Biochemist: A tryptophan sits on the target strand that this binder lies against. What are the two proteins?

Structural biologist: The target is an IclR family transcriptional regulator domain-containing protein from Streptomyces sp. KL116D: MNELRARSLHSADTLAARSGESVWIGTAHEGGRSSSTTCSAPTRAPRSCGWAAICRSHASGVGKTLLAFDHGLRRPRGPAPRFTDRTLTESSALAAELYEIRQRGWAASVDERTEGESAIGAPIRDGSGRVVGAVSIAGRTDRLTEAGLPRAALAAQVTDAARDISSALLH

The binder is a 63-residue minibinder that starts as: QLSREESYERLAQALEEIAEEIEEEAEPLPPPPPRRFATLEVRVAPDGTRWYFLRFYYNPSLN

A model of the two together, with the target as the first chain:
């Protein structure tokens, strides 16, 4: 327990220092924890929400990473709300992008949640190789991309952070 | 080996503990500004899936 917490903090600090960007870590899981017993503080209390709030997350690096790599998650039913012209909605377009993400090993969201805002995410894996979470950076599109494409150096930094956090889940 | 459920639960627990730890670093007596903040948001999707999002903020004036 303390090792995973310490590794996650350290990896987040390192990623933030290297990239100069805001860092996110996330996970999604069906079952196992009840909303009434796991969060007592108001800022941590679970909130029931519609798919619109989750769709904002699927437009982020964390959301896309989890949807692409965690096969235990179900994709949201129905169209996701549009946040920008680049926001993907549920359709063959979302499925095709998730396939591309799986092939390259990391996810990006370019101008999808907010114009001029982008994200890059990578999977956190347990000792069996299963994806259980994601780490991401988020920031200005002109800092995260070049010619509309995510910067490879940043994708590598995010992937390294994901590997560092994953090391605490081995055994 | 950790089970799939244990791995998810460990990571979710770690994110909750990080958020709490960072809040304790900003105790009521007027401390110096912390080098980082974190916020945790937990949402329950219509299918019952719990989504945990921990965001880190870094205070550049301390770097």
């Amino acid at each position: 327990m303390n090792e995973l917490r310490a590794r996650s903090l350290h990896s987040a600090d390192t990623l933030a220092a290297r990239s100069g960007e805001s860092v996110w870590i996330g996970t999604a899981h069906e079952g196992g924890r009840s909303s009434s017993t796991t969060c007592s503080a108001p800022t941590r209390a679970p909130r029931s929400c519609g798919w619109a709030a989750i769709c904002r997350s699927h437009a982020s690096g964390v959301g896309k990473t989890l949807l692409a790599f965690d096969h235990g998650l179900r994709r949201p039913r129905g169209p996701a709300p549009r946040f920008t012209d680049r926001t993907l909605t549920e359709s063959s377009a979302l499925a095709a992008e998730l396939y591309e993400i799986r092939q390259r090993g990391w996810a990006a969201s370019v101008d999808e949640r907010t114009e001029g805002e982008s994200a890059i995410g990578a999977p956190i894996r347990d000792g069996s190789g299963r994806v259980v979470g994601a780490v991401s950076i988020a920031g200005r599109t002109d800092r995260l991309t070049e010619a509309g494409l995510p910067r490879a150096a940043l994708a590598a930094q995010v992937t390294d952070a994901a590997r560092d956090i994953s090391s605490a889940l081995l055994h | 080996q950790l089970s799939r459920e244990e791995s998810y639960e460990r990571l979710a627990q770690a994110l909750e503990e990080i958020a709490e730890e960072i809040e304790e670093e900003a105790e009521p007596l007027p401390p110096p500004p912390p080098r980082r903040f974190a916020t945790l948001e937990v949402r329950v999707a219509p299918d019952g899936t719990r989504w945990y999002f921990l965001r880190f903020y870094y205070n550049p004036s301390l770097n």

That tryptophan is target Trp24. The binder pairs a strand with that stretch and lays a helix alongside. Every structure and binding verdict here is computed, not measured. Each step swaps binder residues in the parent, the best design so far.

Biochemist: Take phenylalanine in place of Arg43, serine for Ala45, proline for Arg50 and lysine for Tyr58. The old residues meet target Ile54, Trp51, His29 and Asp13, respectively. Which binds more tightly, variant or parent?

Structural biologist: The parent is predicted to, and the variant has no reliable placement. Proline lacks an amide hydrogen and could disrupt backbone pairing with target His29, though any of the swaps might contribute.

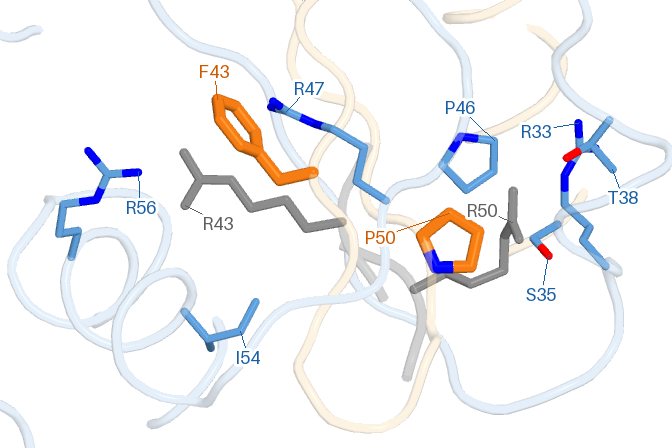
Binder Pro50 and Phe43, overlaid on the parent's pose near target Arg33, Pro46 and Ile54, with old side chains gray, new ones orange and target residues blue. Dashes in these pictures mark polar contacts in a single prediction; a bond that most other predictions lack is treated as absent in the text.

Biochemist: Now arginine in place of Phe53, which rests on target Trp24 and Val62, and histidine for Leu54, whose backbone pairs with target Ile25. How would you classify that?

Structural biologist: As affinity-reducing in the prediction, with the pose uncertain. Polar side chains probably suit this greasy stretch poorly.

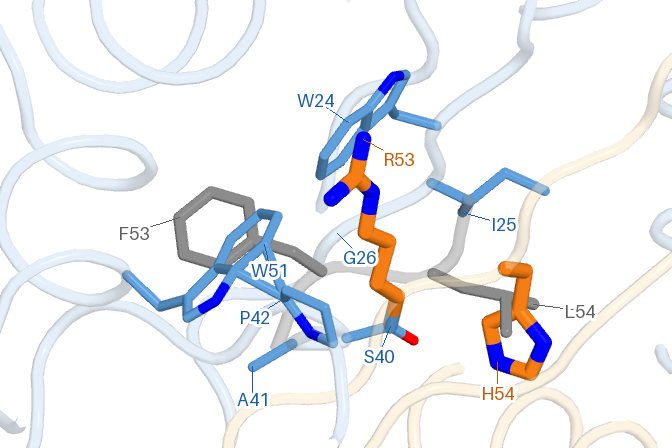
Binder Arg53 and His54 near target Trp24 and Ile25.

Biochemist: Next, isoleucine in place of Leu2, aspartate for Ala19, glutamine for Glu20 and isoleucine for Ala45. Leu2's backbone bonds to target Arg130, the middle pair graze target Arg44, and Ala45 touches target Trp51. Where does this stand?

Structural biologist: Behind the parent, as modelled. Without a dependable pose, the cause stays open.

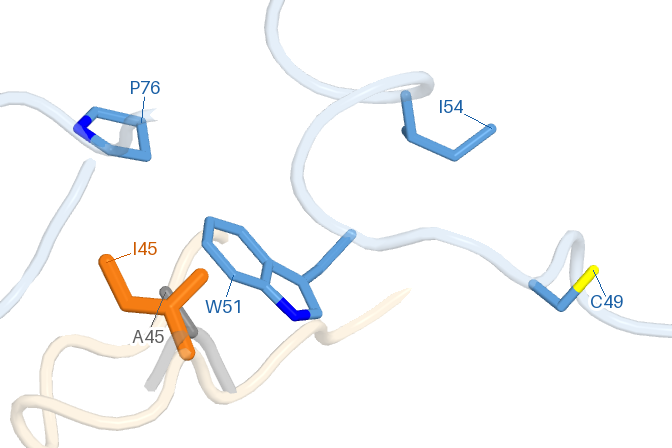
Binder Ile45 near target Cys49, Trp51 and Ile54.

Biochemist: Suppose serine in place of Glu16, which salt-bridges target Arg33, and tyrosine for Phe56, which lies against target Leu9, Ala12, Val23 and Ile25. How would it fare?

Structural biologist: Likely on par, so the parent stays. Tyr56 hydrogen-bonds to target Asp13, but the Arg33 bridge goes, as does one from binder Arg36 to Asp13. Gains and losses may cancel.

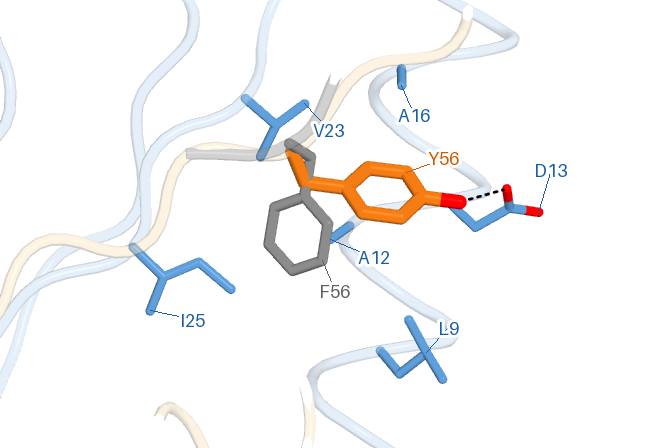
Binder Tyr56 near target Leu9, Ala12 and Asp13.

Biochemist: Is phenylalanine in place of Glu20 tolerated, together with lysine for Pro46? Glu20 only brushes target Arg44, while Pro46 touches target Gly50 and Trp51.

Structural biologist: Yes, with predicted affinity about unchanged, and the parent stays. Neither newcomer holds a lasting contact, and several binder contacts with target Arg33 lapse, suggesting that these contribute little.

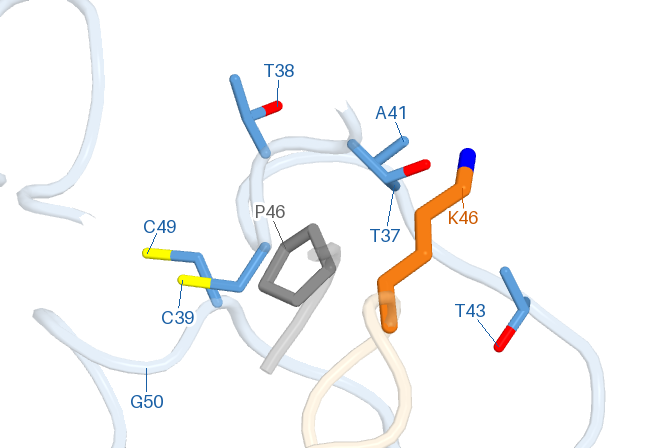
Binder Lys46 near target Cys49 and Gly50.

Biochemist: Compare the parent with proline in place of Tyr8, leucine for Ala45, alanine for Tyr52 and tyrosine for Phe56. The originals contact target Asp70, Trp51, Thr27 and Leu9, respectively. Which binds better?

Structural biologist: The parent, by prediction; the variant's position is unresolved. Proline may distort the helix, and alanine removes a ring that covers target Thr27.

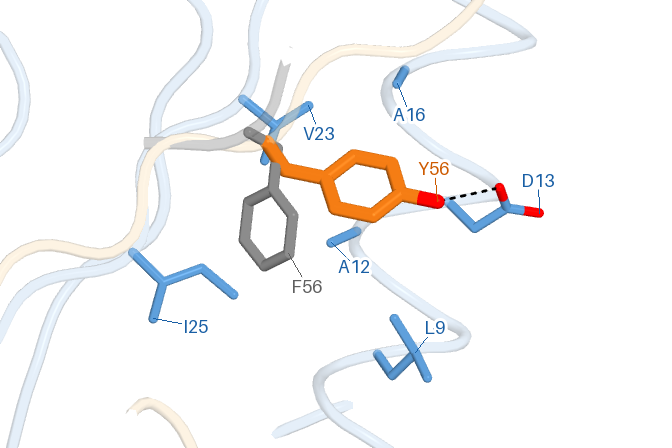
Binder Tyr56 near target Asp13, Val23 and Ile25.

Biochemist: Classify alanine in place of Arg10, asparagine for Ala14, leucine for Pro46 and glycine for Leu54. Arg10 skims target Met1, Ala14 meets target Leu4 and Arg5, Pro46 touches target Gly50, and Leu54 pairs with target Ile25.

Structural biologist: Strongly affinity-reducing, as computed, with no trustworthy pose. Glycine could loosen the pairing strand, and asparagine might crowd the helix contact.

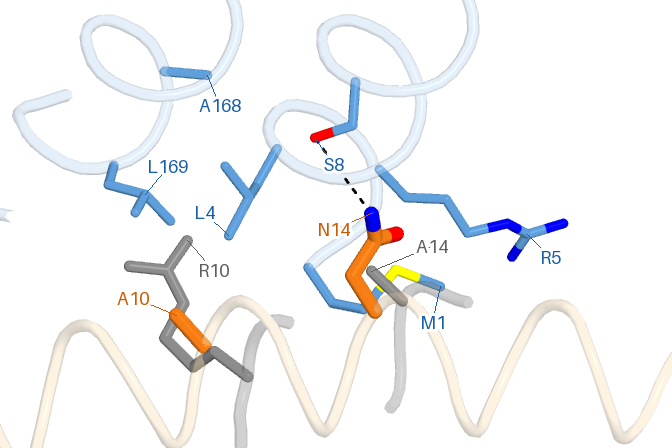
Binder Asn14 and Ala10 near target Met1, Leu4 and Arg5.

Biochemist: Where do we stand with tyrosine in place of Ile18, alanine for Asp47, leucine for Phe56 and phenylalanine for Tyr58? Ile18 and Phe56 share target Leu9, Asp47 touches target Trp51, and Tyr58 hydrogen-bonds to target Asp13.

Structural biologist: Predicted to trail the parent. The pose is unclear, but losing Tyr58's hydroxyl and reshaping the packing around target Leu9 are plausible costs.

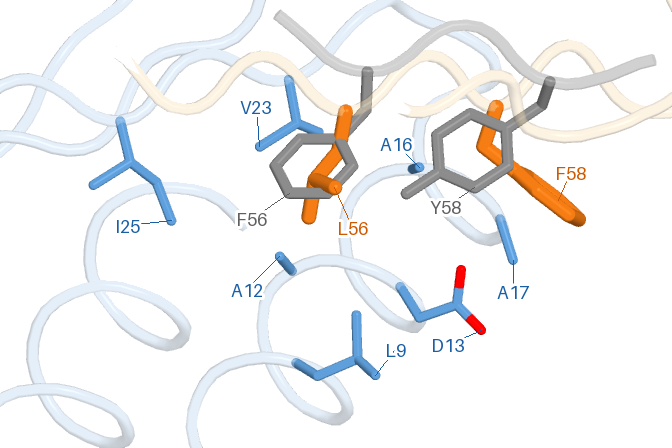
Binder Leu56 and Phe58 near target Leu9, Asp13 and Ala16.

Biochemist: What if it carried isoleucine in place of Glu9, tryptophan for Leu40, asparagine for Ala45 and tryptophan for Leu54? The old residues meet target Arg33, Arg44, Trp51 and Ile25, in that order.

Structural biologist: Likely worse, and no convincing complex emerges. Two bulky indoles may be hard to accommodate, although neither is tested alone.

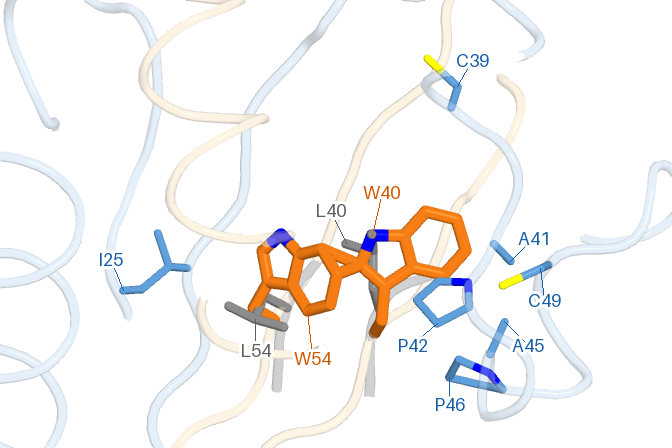
Binder Trp40 and Trp54 near target Ile25, Pro42 and Pro46.

Biochemist: Does it tolerate glycine in place of Ser7, lysine for Glu17, asparagine for Ala19 and tyrosine for Arg50? Ser7 bonds to target Asp126, Glu17 salt-bridges target Arg5, Ala19 grazes target Arg44, and Arg50 pairs with target His29.

Structural biologist: No, predicted affinity falls and the placement is uncertain. Lysine would face a like charge in target Arg5, and glycine may weaken the helix.

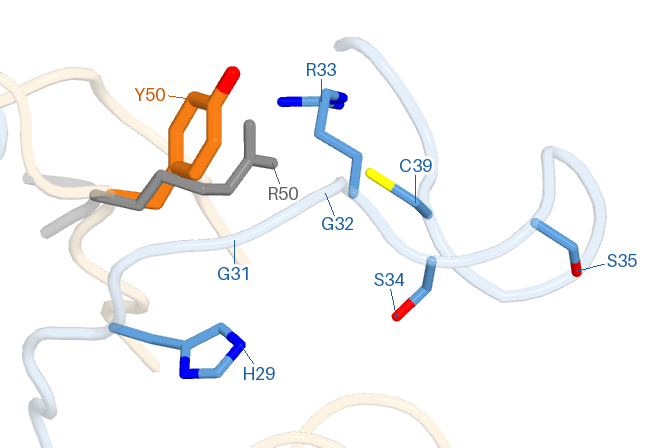
Binder Tyr50 near target His29, Gly31 and Arg33.

Biochemist: Then aspartate in place of Ala19, at the fringe of target Arg44, and methionine for Asp47, against target Trp51. Which is tighter, this or the parent?

Structural biologist: The parent, computationally, and the variant lacks a settled pose. Every variant so far with a polar replacement for Ala19 falls behind, perhaps because the helix suffers, but other swaps always accompany it.

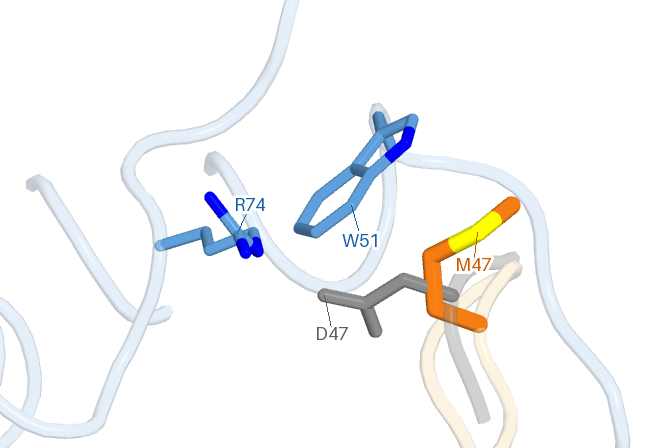
Binder Met47, overlaid on the parent's pose near target Trp51 and Arg74.

Biochemist: How would you classify lysine in place of Tyr8 with arginine for Glu9? Tyr8 hydrogen-bonds to target Asp70 and lies against Ala28, His29 and Val132 there; Glu9 touches target Arg33.

Structural biologist: Affinity-enhancing, by prediction, so this becomes the parent. Lys8 salt-bridges target Asp70 and bonds to the Ala28 backbone. Arg9 rests on target His29 and bonds to the Glu30 backbone. Positive charge probably suits this acidic corner, though the swaps share the credit.

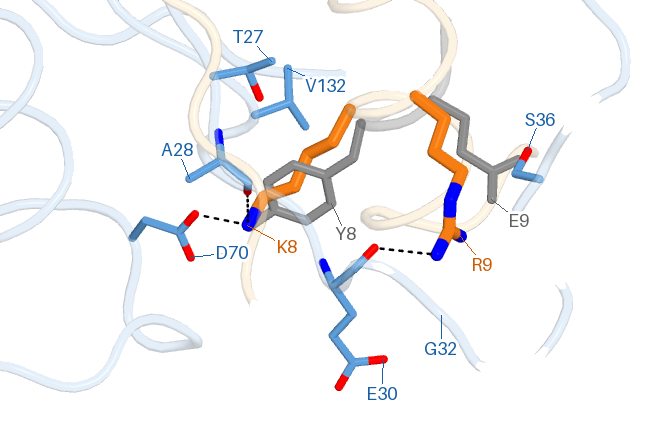
Binder Lys8 and Arg9 near target Ala28, Glu30 and Asp70.

Biochemist: Next, tyrosine in place of Ala12, tryptophan for Glu20, phenylalanine for Asp47 and lysine for Arg50. Ala12 grazes target Thr27, Glu20 has no regular partner, Asp47 touches target Trp51, and Arg50 pairs with target His29. Where does it stand?

Structural biologist: Far behind the new parent in predicted binding, with no credible pose. A ring at position 12 might not fit beside the target strand.

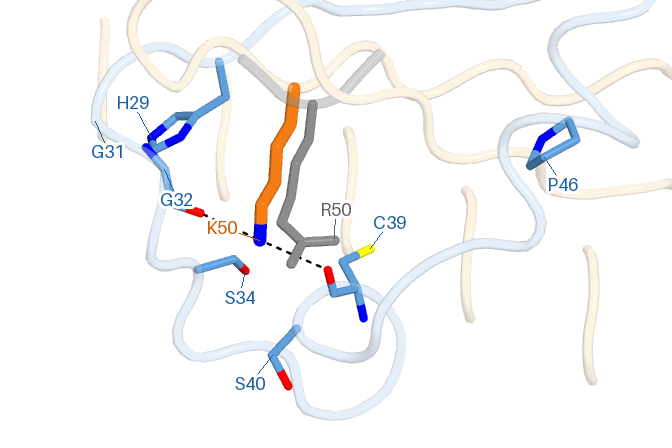
Binder Lys50 near target His29, Gly31 and Pro46.

Biochemist: Suppose glutamate in place of Arg4, glutamine for Glu5, arginine for Pro28 and tyrosine for Phe56. Arg4 now salt-bridges target Asp70, Glu5 sits by target Glu30, Pro28 is free of the target, and Phe56 meets target Leu9, Ala12, Asp13 and Ala16. How would it fare?

Structural biologist: Likely far better, and all four carry forward. Gln5 keeps a backbone bond to target Glu30 without the charge repulsion, and Tyr56 adds a hydrogen bond to target Asp13. Both may help, although Tyr56 brought no net gain in earlier combinations. Arg28 stays clear of the target, and Glu4 puts a like charge near target Asp70, so the contacts explain the gain only partly.

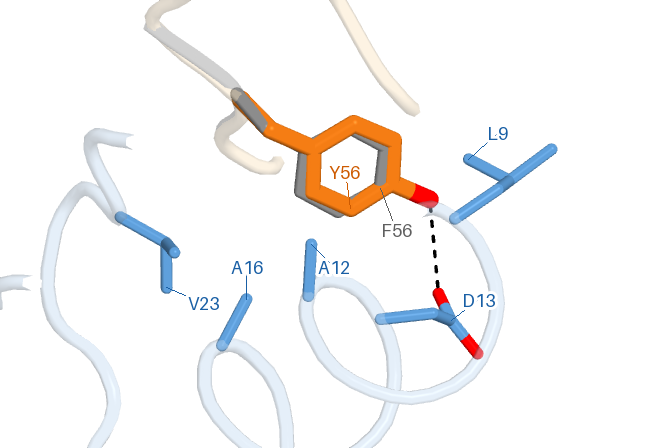
Binder Tyr56 near target Leu9, Asp13 and Ala16.

Biochemist: Is arginine in place of Lys8 tolerated, with arginine for Leu11, leucine for Arg43 and valine for Arg50? Lys8 bridges to target Asp70, Leu11 touches target Leu4 and Thr27, Arg43 meets target Ile54, and Arg50 pairs with target His29.

Structural biologist: No, predicted affinity drops sharply and the pose is unreliable. Burying a charge at position 11 is one plausible cause.

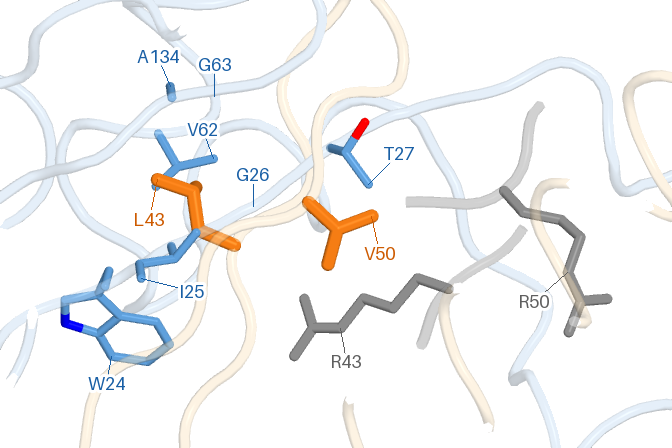
Binder Leu43 and Val50, overlaid on the parent's pose near target Trp24, Thr27 and Val62.

Biochemist: Compare leucine in place of Ser7, which touches target Val132, plus proline for Leu62, which has no stable target contact. Which binds more tightly?

Structural biologist: The variant is predicted to, and it becomes the parent. Leu7 lies against target Asp126 and Val132, and binder Leu11 also reaches Val132. Better hydrophobic packing is the likely reason, though Pro62, still away from the target, could act indirectly.

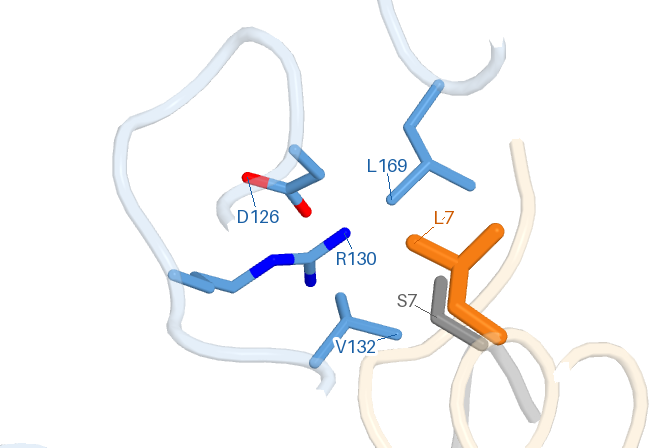
Binder Leu7 near target Asp126, Val132 and Leu169.

Biochemist: Classify valine in place of Ile22, which makes no consistent target contact, with histidine for Tyr52, which covers and hydrogen-bonds to target Thr27 and His29.

Structural biologist: Affinity-reducing, as modelled. His52 keeps the hydrogen bonds but loses the packing, so the larger ring seems to matter. Val22 might also affect the binder's own fold.

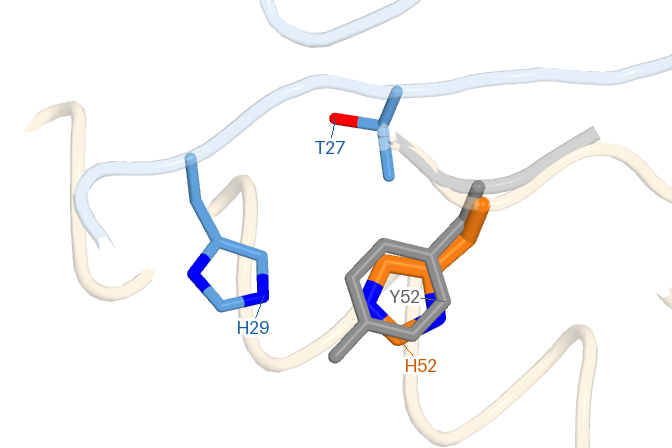
Binder His52 near target Thr27 and His29.

Biochemist: Which design is best overall, and what does this target want?

Structural biologist: The one carrying Glu4, Gln5, Leu7, Lys8, Arg9, Arg28, Tyr56 and Pro62, predicted to bind far better than the start: QLSEQELKRRLAQALEEIAEEIEEEAERLPPPPPRRFATLEVRVAPDGTRWYFLRYYYNPSPN

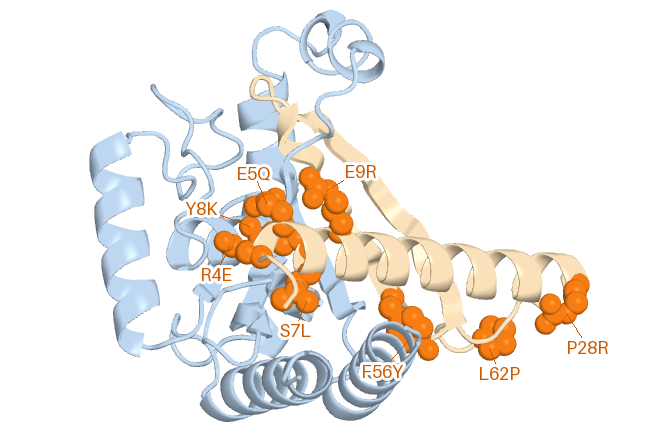
The final complex, with the target pale blue, the binder pale orange and side chains changed from the start as orange spheres.

Structural biologist: The predictions favor a strand whose positions 50, 52, 54 and 56 pair with target His29, Thr27, Ile25 and Val23. It needs aromatic side chains: binder Trp51 against target Leu66, Leu67 and Leu73, Tyr52 over target Thr27, and Phe53 on target Trp24. Tyrosines at 56 and 58 offer hydrogen bonds to target Asp13.

On the helix, they favor leucines at 7 and 11 against target Val132, positive residues at 8 and 9 near target Asp70 and Glu30, a neutral residue at 5, and glutamates at 17 and 21 facing target Arg5.

The warnings are less certain, since the swaps come in groups. The predictions argue against proline or glycine in the contacting helix and strand, charge at 11 or 53, bulk at 12, polar residues at 19 and a smaller side chain at 52.